# Editing a minibinder for a plant 14-3-3 protein

Target, a 14-3-3 protein from land plants: MKGDYHRYLAEFKTGAERKEAAESTLSAYKSAQDIATAELAPTHPIRLGLALNFSVFYYEILNSPDRACNLAKQAFDEAIAELDTLGEESYKDSTLIIFFIAVET

Starting binder: SRSALRRLIAELVSANQALIDANKRDPDAEIRRLARRLERRLYRIVYGDDDESEAGLERRVLRLKALFREVERVEKRARDLAAAAAQ

Modelled complex:
Amino acid sequence: MKGDYHRYLAEFKTGAERKEAAESTLSAYKSAQDIATAELAPTHPIRLGLALNFSVFYYEILNSPDRACNLAKQAFDEAIAELDTLGEESYKDSTLIIFFIAVET
Amino acid sequence: SRSALRRLIAELVSANQALIDANKRDPDAEIRRLARRLERRLYRIVYGDDDESEAGLERRVLRLKALFREVERVEKRARDLAAAAAQ
Repeated sequence: MKGDYHRYLAEFKTGAERKEAAESTLSAYKSAQDIATAELAPTHPIRLGLALNFSVFYYEILNSPDRACNLAKQAFDEAIAELDTLGEESYKDSTLIIFFIAVET
Repeated sequence: SRSALRRLIAELVSANQALIDANKRDPDAEIRRLARRLERRLYRIVYGDDDESEAGLERRVLRLKALFREVERVEKRARDLAAAAAQ
């Protein structure tokens, strides 16, 4: 019937728009991660926090748990390798974020 | 550096705005309402803090990061509603 066809088209268009928005968000977040990787130490709270958000986006929105876990594990491993270069105050903040990344994966 | 933080802010604004824009067009009225509220928060973060020091820019990055968690929750809810309607 004509009404079912119109509803189908509306639902299809909404799905395509969501996919495009998710791809744009992913691209922007990847760019943010690249900036953080180039400019911030692996233990920096901002870099670790971005990695966590990026991992959560893959897991919750893109339904890609393998990519989410690999990204979180990579950020965790890089941070652990450089923990001995931190000052006492930075160590506490970074340790908490690293722990949250490990728990979430 | 301040330059790197400004670039991070721009990318995080773009990431938030992309999902917010899609949700402002969601067929569900509550999703649209939540998206508009999140957009107002986004603009307050970007334009409501005039501290251009490194510390001020870091605060904005952290607030944009926190906002994105809420934007993700709305996005997931919208996707769950769409999946339920398709059944």

Every structure here is a computed model, and every binding outcome is a prediction drawn from those models rather than a measurement.

## Step 1: tyrosine in place of Glu11, asparagine in place of Ala18, serine in place of Phe68, histidine in place of Arg69

Q: On the binder's first helix, Glu11 lies against target Ser31 and Ala32. On its third, Phe68 covers target Thr25, Tyr29 and Phe57. Binder Ala18 and Arg69 make only glancing contact. How would these edits change the interaction?

A: They are predicted to weaken it. Tyr11 adds target Ile35 and Asn18 meets target Ser24, but Ser68 hardly reaches the surface, and binder Leu12 and Ala15 lose packing. Giving up the aromatic ring probably costs most.

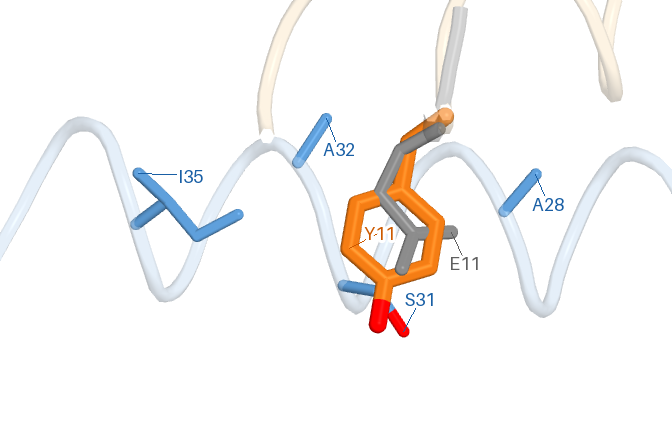
Tyrosine in place of Glu11 near target Ser31, Ala32 and Ile35, with the old side chain gray, the new one orange and target residues blue. The close-ups each come from a single predicted structure, whose polar contacts are dashed; the text follows the consensus of the predictions, so the two can differ.

## Step 2: glutamate in place of Lys65, arginine in place of Ala66, valine in place of Glu72, glutamine in place of Arg79

Q: Binder Lys65 meets target Gly49 and Asn53, Glu72 hydrogen-bonds to target Phe57's backbone, and Arg79 lies against target Arg18 and Ile61. Ala66 has no lasting contact. Is this set favourable or unfavourable?

A: Strongly unfavourable in the prediction, with no reliable placement for the binder. A carboxylate at 65 may suit its largely nonpolar surroundings poorly.

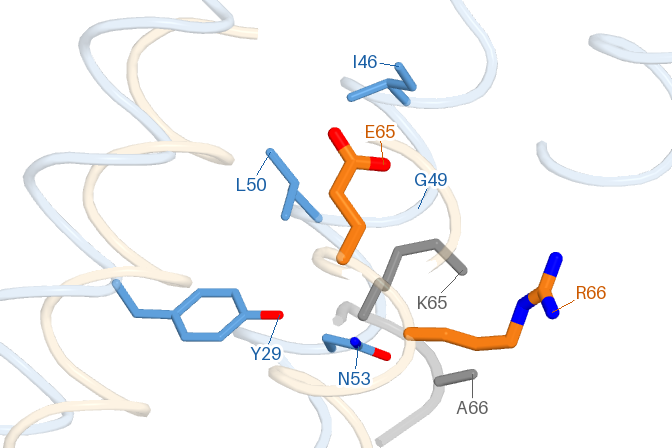
Glutamate in place of Lys65 and arginine in place of Ala66, overlaid on the earlier pose near target Gly49 and Asn53.

## Step 3: threonine in place of Ala15, isoleucine in place of Leu19, phenylalanine in place of Glu75, alanine in place of Arg79

Q: Binder Ala15 nestles against target Thr25 and Tyr29, and Leu19 against target Ala21 and Thr25. Binder Glu75 and Arg79 both meet target Arg18 and Ile61, Glu75 forming a salt bridge. How would a binder carrying these edits fare?

A: Likely far worse than the working design, as its docking becomes uncertain. Threonine may crowd position 15, and phenylalanine cannot pair with target Arg18.

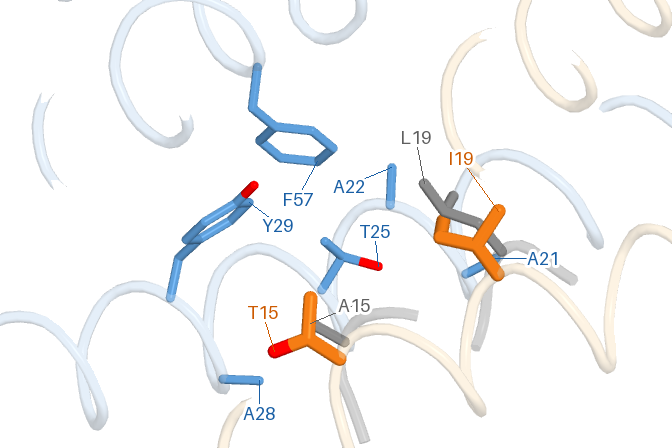
Isoleucine in place of Leu19 and threonine in place of Ala15, near target Ala21, Thr25 and Tyr29.

## Step 4: tryptophan in place of Leu12, tyrosine in place of Ala22

Q: Binder Leu12 rests on target Tyr29 and Leu50, while Ala22 grazes target Glu17, Arg18 and Ala21. What would these larger side chains do to binding?

A: They are expected to weaken it greatly, and no dependable complex emerges. Either ring could be too bulky, though the edits are not tested apart.

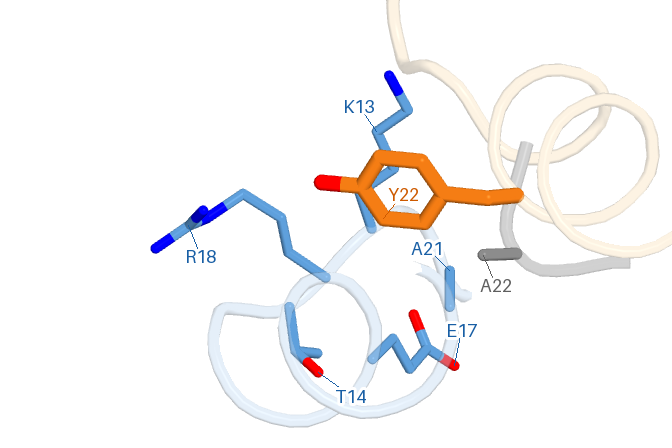
Tyrosine in place of Ala22, near target Glu17, Arg18 and Ala21.

## Step 5: arginine in place of Leu5, isoleucine in place of Arg7, asparagine in place of Leu19 and Glu72

Q: Binder Leu5 brushes target Ile46, Arg7 lies on target Ile35, Leu19 on target Ala21 and Thr25, and Glu72 on target Phe57. Favourable or unfavourable?

A: Very unfavourable by prediction, leaving the binder's position unresolved. A charge near target Ile46 may be costly, but no single cause stands out.

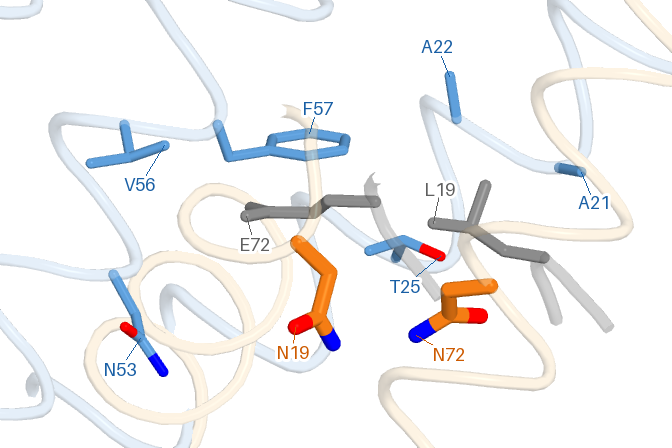
Asparagine in place of Leu19 and Glu72, overlaid on the earlier pose near target Ala21, Thr25 and Phe57.

## Step 6: threonine in place of Arg7, serine in place of Ala15, phenylalanine in place of Ala18, glutamate in place of Asn23

Q: Binder Arg7 touches target Ile35, Ala15 sits against target Thr25 and Tyr29, Ala18 skims the same target helix, and Asn23 hydrogen-bonds to target Arg18. How would this variant compare with the working design?

A: Likely much worse, with no trustworthy binding geometry. The helices may approach too closely here for a hydroxyl at 15 or a ring at 18.

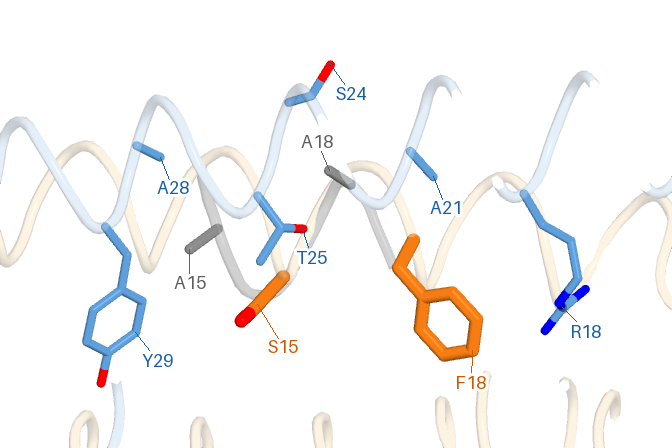
Serine in place of Ala15 and phenylalanine in place of Ala18, overlaid on the earlier pose near target Ser24, Thr25 and Tyr29.

## Step 7: leucine in place of Glu58, isoleucine in place of Leu62

Q: Both of these third-helix binder residues lean on target Ile46. How would the pair of edits affect the interaction?

A: It is predicted to weaken sharply, and the model cannot place the binder with confidence. Both replacements are hydrophobic, like Ile46, so the contacts offer no clear explanation.

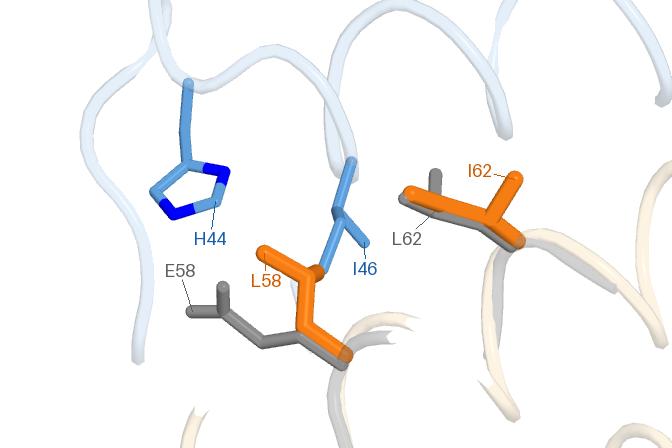
Leucine in place of Glu58 and isoleucine in place of Leu62, overlaid on the earlier pose near target His44 and Ile46.

## Step 8: leucine in place of Asn23, methionine in place of Lys65

Q: Binder Asn23 hydrogen-bonds to target Arg18. Binder Lys65 lies along target Gly49 and Asn53, with a backbone hydrogen bond to the latter. Are these edits favourable for binding?

A: Favourable, the model predicts, and both enter the working design. Leu23 makes no steady contact. Met65 keeps the backbone bond and packs against target Ile46, Gly49 and Leu50, while binder Phe68 gains target Asn53. An uncharged, flexible chain probably suits this greasy patch better than lysine.

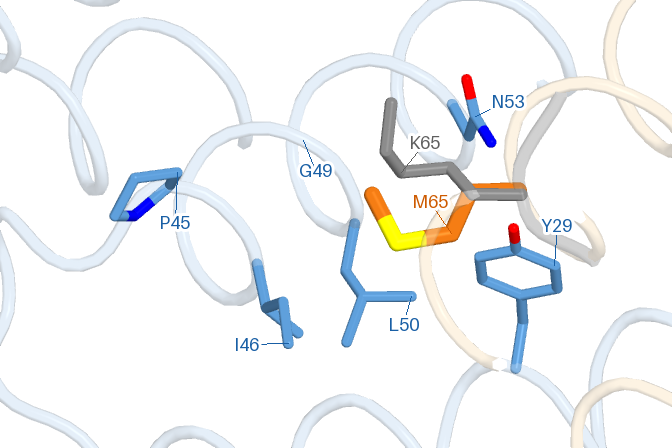
Methionine in place of Lys65, near target Ile46, Gly49, Leu50 and Asn53.

## Step 9: proline in place of Ala29, arginine in place of Leu62

Q: Binder Ala29, on the second helix, has no stable target contact, and Leu62 rests on target Ile46. Were the binder to carry these edits, how would it fare?

A: Likely on par with the working design, which is kept. Pro29 stays off the interface, Arg62 just brushes target Pro45, and binder Phe68 loses target Asn53. Leucine's contact at 62 seems dispensable.

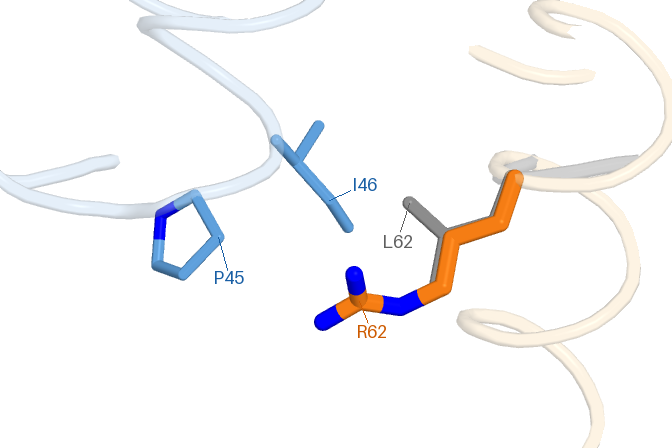
Arginine in place of Leu62, near target Pro45 and Ile46.

## Step 10: leucine in place of Arg7, asparagine in place of Phe68, lysine in place of Glu72, glutamine in place of Lys76

Q: Binder Arg7 meets target Ile35 and forms a salt bridge with target Glu39. Phe68 spans target Thr25, Tyr29, Asn53 and Phe57, while Glu72 touches target Phe57 and Lys76 target Glu60. How would the interaction change?

A: It would weaken greatly, according to the model. Asn68 and Lys72 both hydrogen-bond to target Tyr29, but binder Leu12 and Ala15 lose their packing on that ring, and the Glu39 bridge disappears. New polar bonds apparently cannot replace broad nonpolar contact.

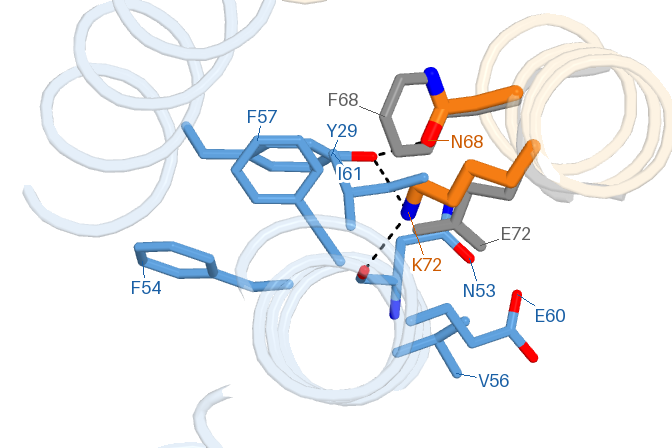
Lysine in place of Glu72 and asparagine in place of Phe68, near target Tyr29, Asn53 and Phe57.

## Step 11: proline in place of Ala4, phenylalanine in place of Met65, valine in place of Glu72, methionine in place of Arg79

Q: Binder Ala4 touches target Glu39, Met65 covers target Ile46, Gly49 and Leu50, and Glu72 bonds to target Phe57's backbone. Arg79 meets target Ile61, close to the like-charged target Arg18. Is this combination favourable or unfavourable?

A: Favourable in the prediction, so all four join the working design. Pro4 retains its contact, Phe65 adds packing on target Asn53, Val72 meets target Glu60 and Ile61, and Met79 stays on Ile61. Better nonpolar coverage and relief of charge repulsion plausibly help, though no edit is isolated. Valine at 72 also appears in step 2, so its company evidently matters.

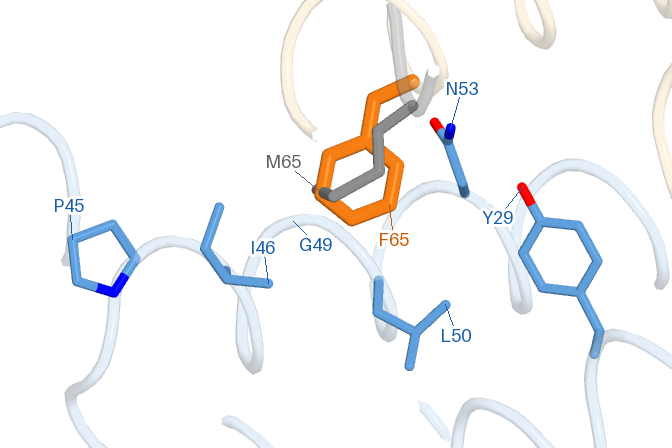
Phenylalanine in place of Met65, near target Ile46, Gly49, Leu50 and Asn53.

## Step 12: leucine in place of Arg7, alanine in place of Leu8 and Glu11, glycine in place of Arg25

Q: Binder Arg7, Leu8 and Glu11 together cover target Ser31, Ala32 and Ile35. Binder Arg7 and Arg25 form salt bridges with target Glu39 and Glu17, respectively. How would a binder with these edits compare?

A: Likely far worse than the working design. Leu7 holds target Ile35 and Ala11 target Ala32, but Ala8 scarcely makes contact and both bridges vanish. Thinner packing and lost charge pairs probably add up.

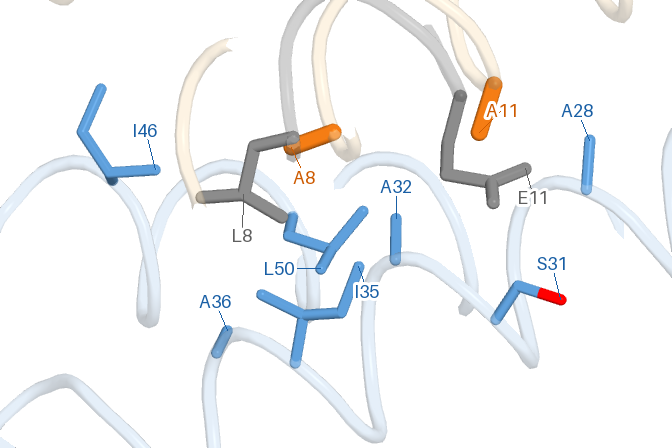
Alanine in place of Leu8 and Glu11, near target Ser31, Ala32 and Ile35.

## Step 13: lysine in place of Leu12, arginine in place of Glu75

Q: Binder Leu12 sits on target Tyr29, while Glu75 pairs with target Arg18 and touches target Ile61. What would these positive charges do to the interaction?

A: They are expected to weaken it severely, with no convincing docked arrangement. Lys12 would bring charge into a nonpolar site, and Arg75 could turn attraction to target Arg18 into repulsion.

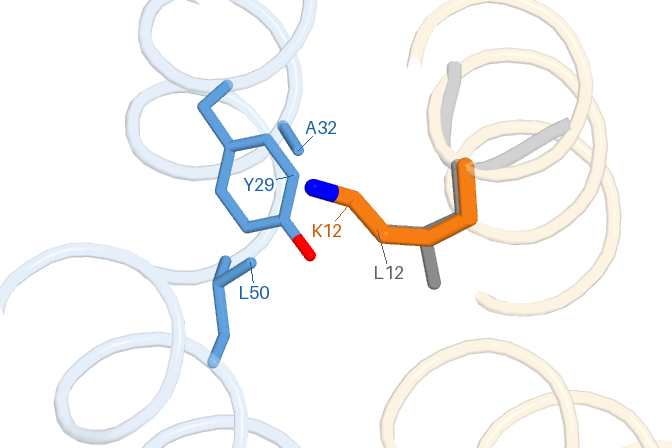
Lysine in place of Leu12, overlaid on the earlier pose near target Tyr29, Ala32 and Leu50.

## Step 14: isoleucine in place of Leu5, alanine in place of Leu8, phenylalanine in place of Glu58, aspartate in place of Phe68

Q: Binder Leu5 contacts target Ile46, which Glu58 only grazes. Leu8 rests on target Ala32 and Ile35, and Phe68 on target Thr25, Tyr29, Asn53 and Phe57. Favourable or unfavourable?

A: Strongly unfavourable as modelled, and the binder shifts. Ile5 moves to target Ile35 and Leu40, Ala8 keeps only target Ala32, and Phe58 meets target His44 and Ile46. Asp68 hydrogen-bonds to target Tyr29 and Asn53, while binder Arg7 loses its contacts. Again, a small polar residue seems a poor substitute for the ring at 68.

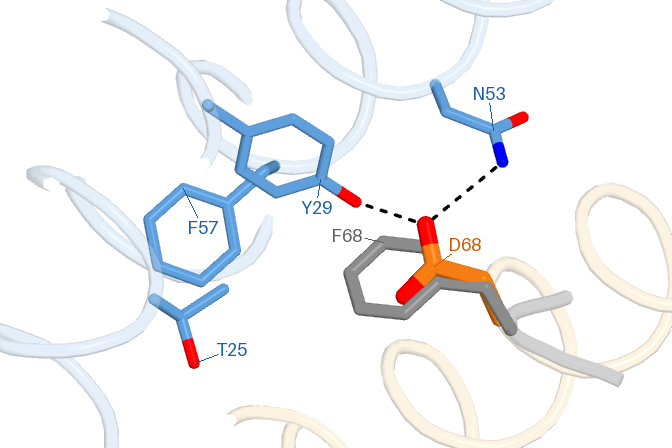
Aspartate in place of Phe68, near target Thr25, Tyr29, Asn53 and Phe57.

## Step 15: methionine in place of Ala22, asparagine in place of Glu75

Q: Binder Ala22 touches target Arg18, and Glu75 forms a salt bridge with that same arginine. Were the binder to carry these edits, where would it stand?

A: Likely level with the working design, which stays. Met22 spreads over target Glu17, Arg18 and Ala21, and Asn75 hydrogen-bonds to Arg18 while keeping target Ile61. A neutral partner for the arginine appears adequate, at least with this added packing.

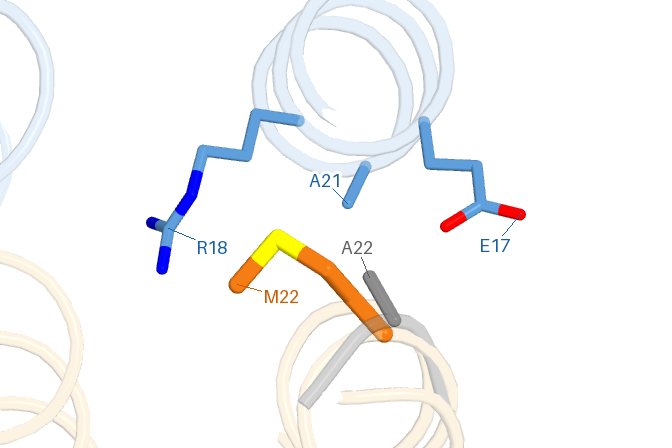
Methionine in place of Ala22, near target Glu17, Arg18 and Ala21.

## Step 16: tyrosine in place of Leu8, isoleucine in place of Lys76

Q: Binder Leu8 fits against target Ala32 and Ile35, while Lys76 skims target Glu60 and Ile61. How would these edits alter binding?

A: They are predicted to weaken it greatly, leaving the docking in doubt. Lys76 offers little contact to lose, so an oversized tyrosine at 8 is the likelier cause.

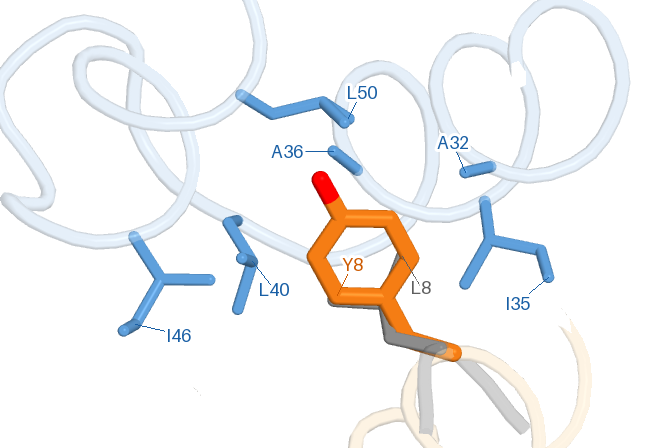
Tyrosine in place of Leu8, overlaid on the earlier pose near target Ala32, Ile35 and Leu50.

## Step 17: glutamine in place of Leu19, aspartate in place of Glu58

Q: Binder Leu19 lies on target Ala21 and Thr25, and Glu58 brushes target His44 and Ile46. Is this pair favourable or unfavourable?

A: Neither; it looks neutral in the model and is not adopted. Gln19 packs against target Thr25 and hydrogen-bonds to it, and Asp58 meets target Ile46. Elsewhere, binder Lys76 gains a salt bridge to target Glu60 while some packing is lost, so the changes may cancel.

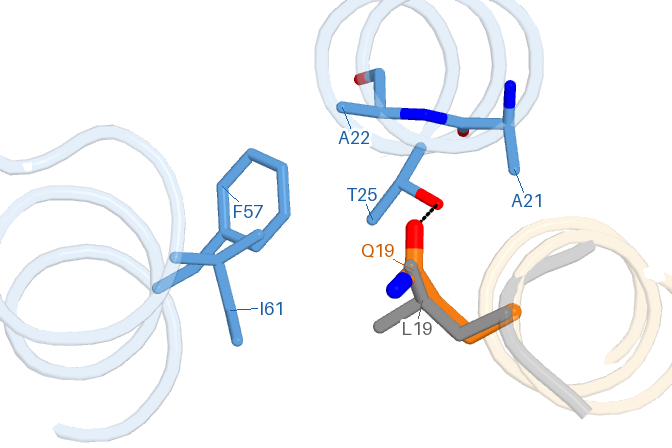
Glutamine in place of Leu19, near target Ala21 and Thr25.

## Step 18: glutamate in place of Leu23, proline in place of Lys76

Q: Binder Leu23 only grazes target Arg18, as Lys76 does target Glu60 and Ile61. How would this variant fare against the working design?

A: Likely about the same, so nothing is carried forward. Glu23 finds no lasting partner, Pro76 brushes target Glu60, and binder Glu75 slips off target Ile61. Both edited positions seem peripheral.

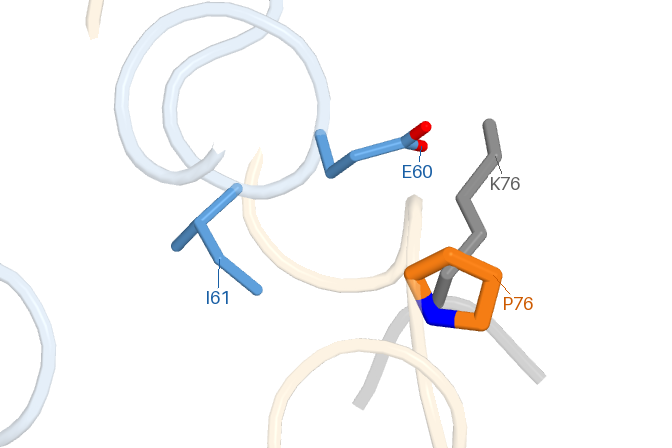
Proline in place of Lys76, near target Glu60 and Ile61.

## The resulting design and what the target wants

The best design comes from step 11 and carries Pro4, Leu23, Phe65, Val72 and Met79. It is predicted to bind far better than the starting binder, with a confidently modelled interface.

Final binder: SRSPLRRLIAELVSANQALIDALKRDPDAEIRRLARRLERRLYRIVYGDDDESEAGLERRVLRLFALFREVVRVEKRAMDLAAAAAQ

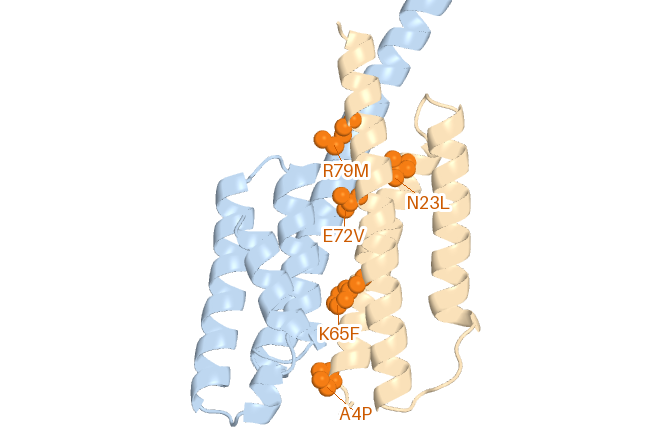
The whole final complex, with the target pale blue, the binder pale orange and side chains that differ from the start as orange spheres.

The predictions favor a nonpolar core built from the binder's first and third helices, though edits always come in groups, so each position's role is inferred. On the first helix, they favor leucine at 8 against target Ala32 and Ile35, leucine at 12 against target Tyr29, and a small alanine at 15 beside target Thr25. On the third, they favor a large hydrophobic residue at 65 over target Ile46, Gly49 and Leu50, phenylalanine at 68 across target Tyr29 and Phe57, and uncharged side chains at 72 and 79 by target Ile61.

Around that core, the favored design pairs binder Arg7 with target Glu39, Arg25 with target Glu17, and Asp26 and Glu75 with target Arg18. Binder positions 19, 22, 23, 58, 62, 75 and 76 each tolerate at least one alternative. The predictions argue against bulky rings at 8 or 12, shrinking Leu8, enlarging Ala15, lysine at 12, glutamate at 65, positive charge facing target Arg18, and trading the ring at 68 for hydrogen bonds.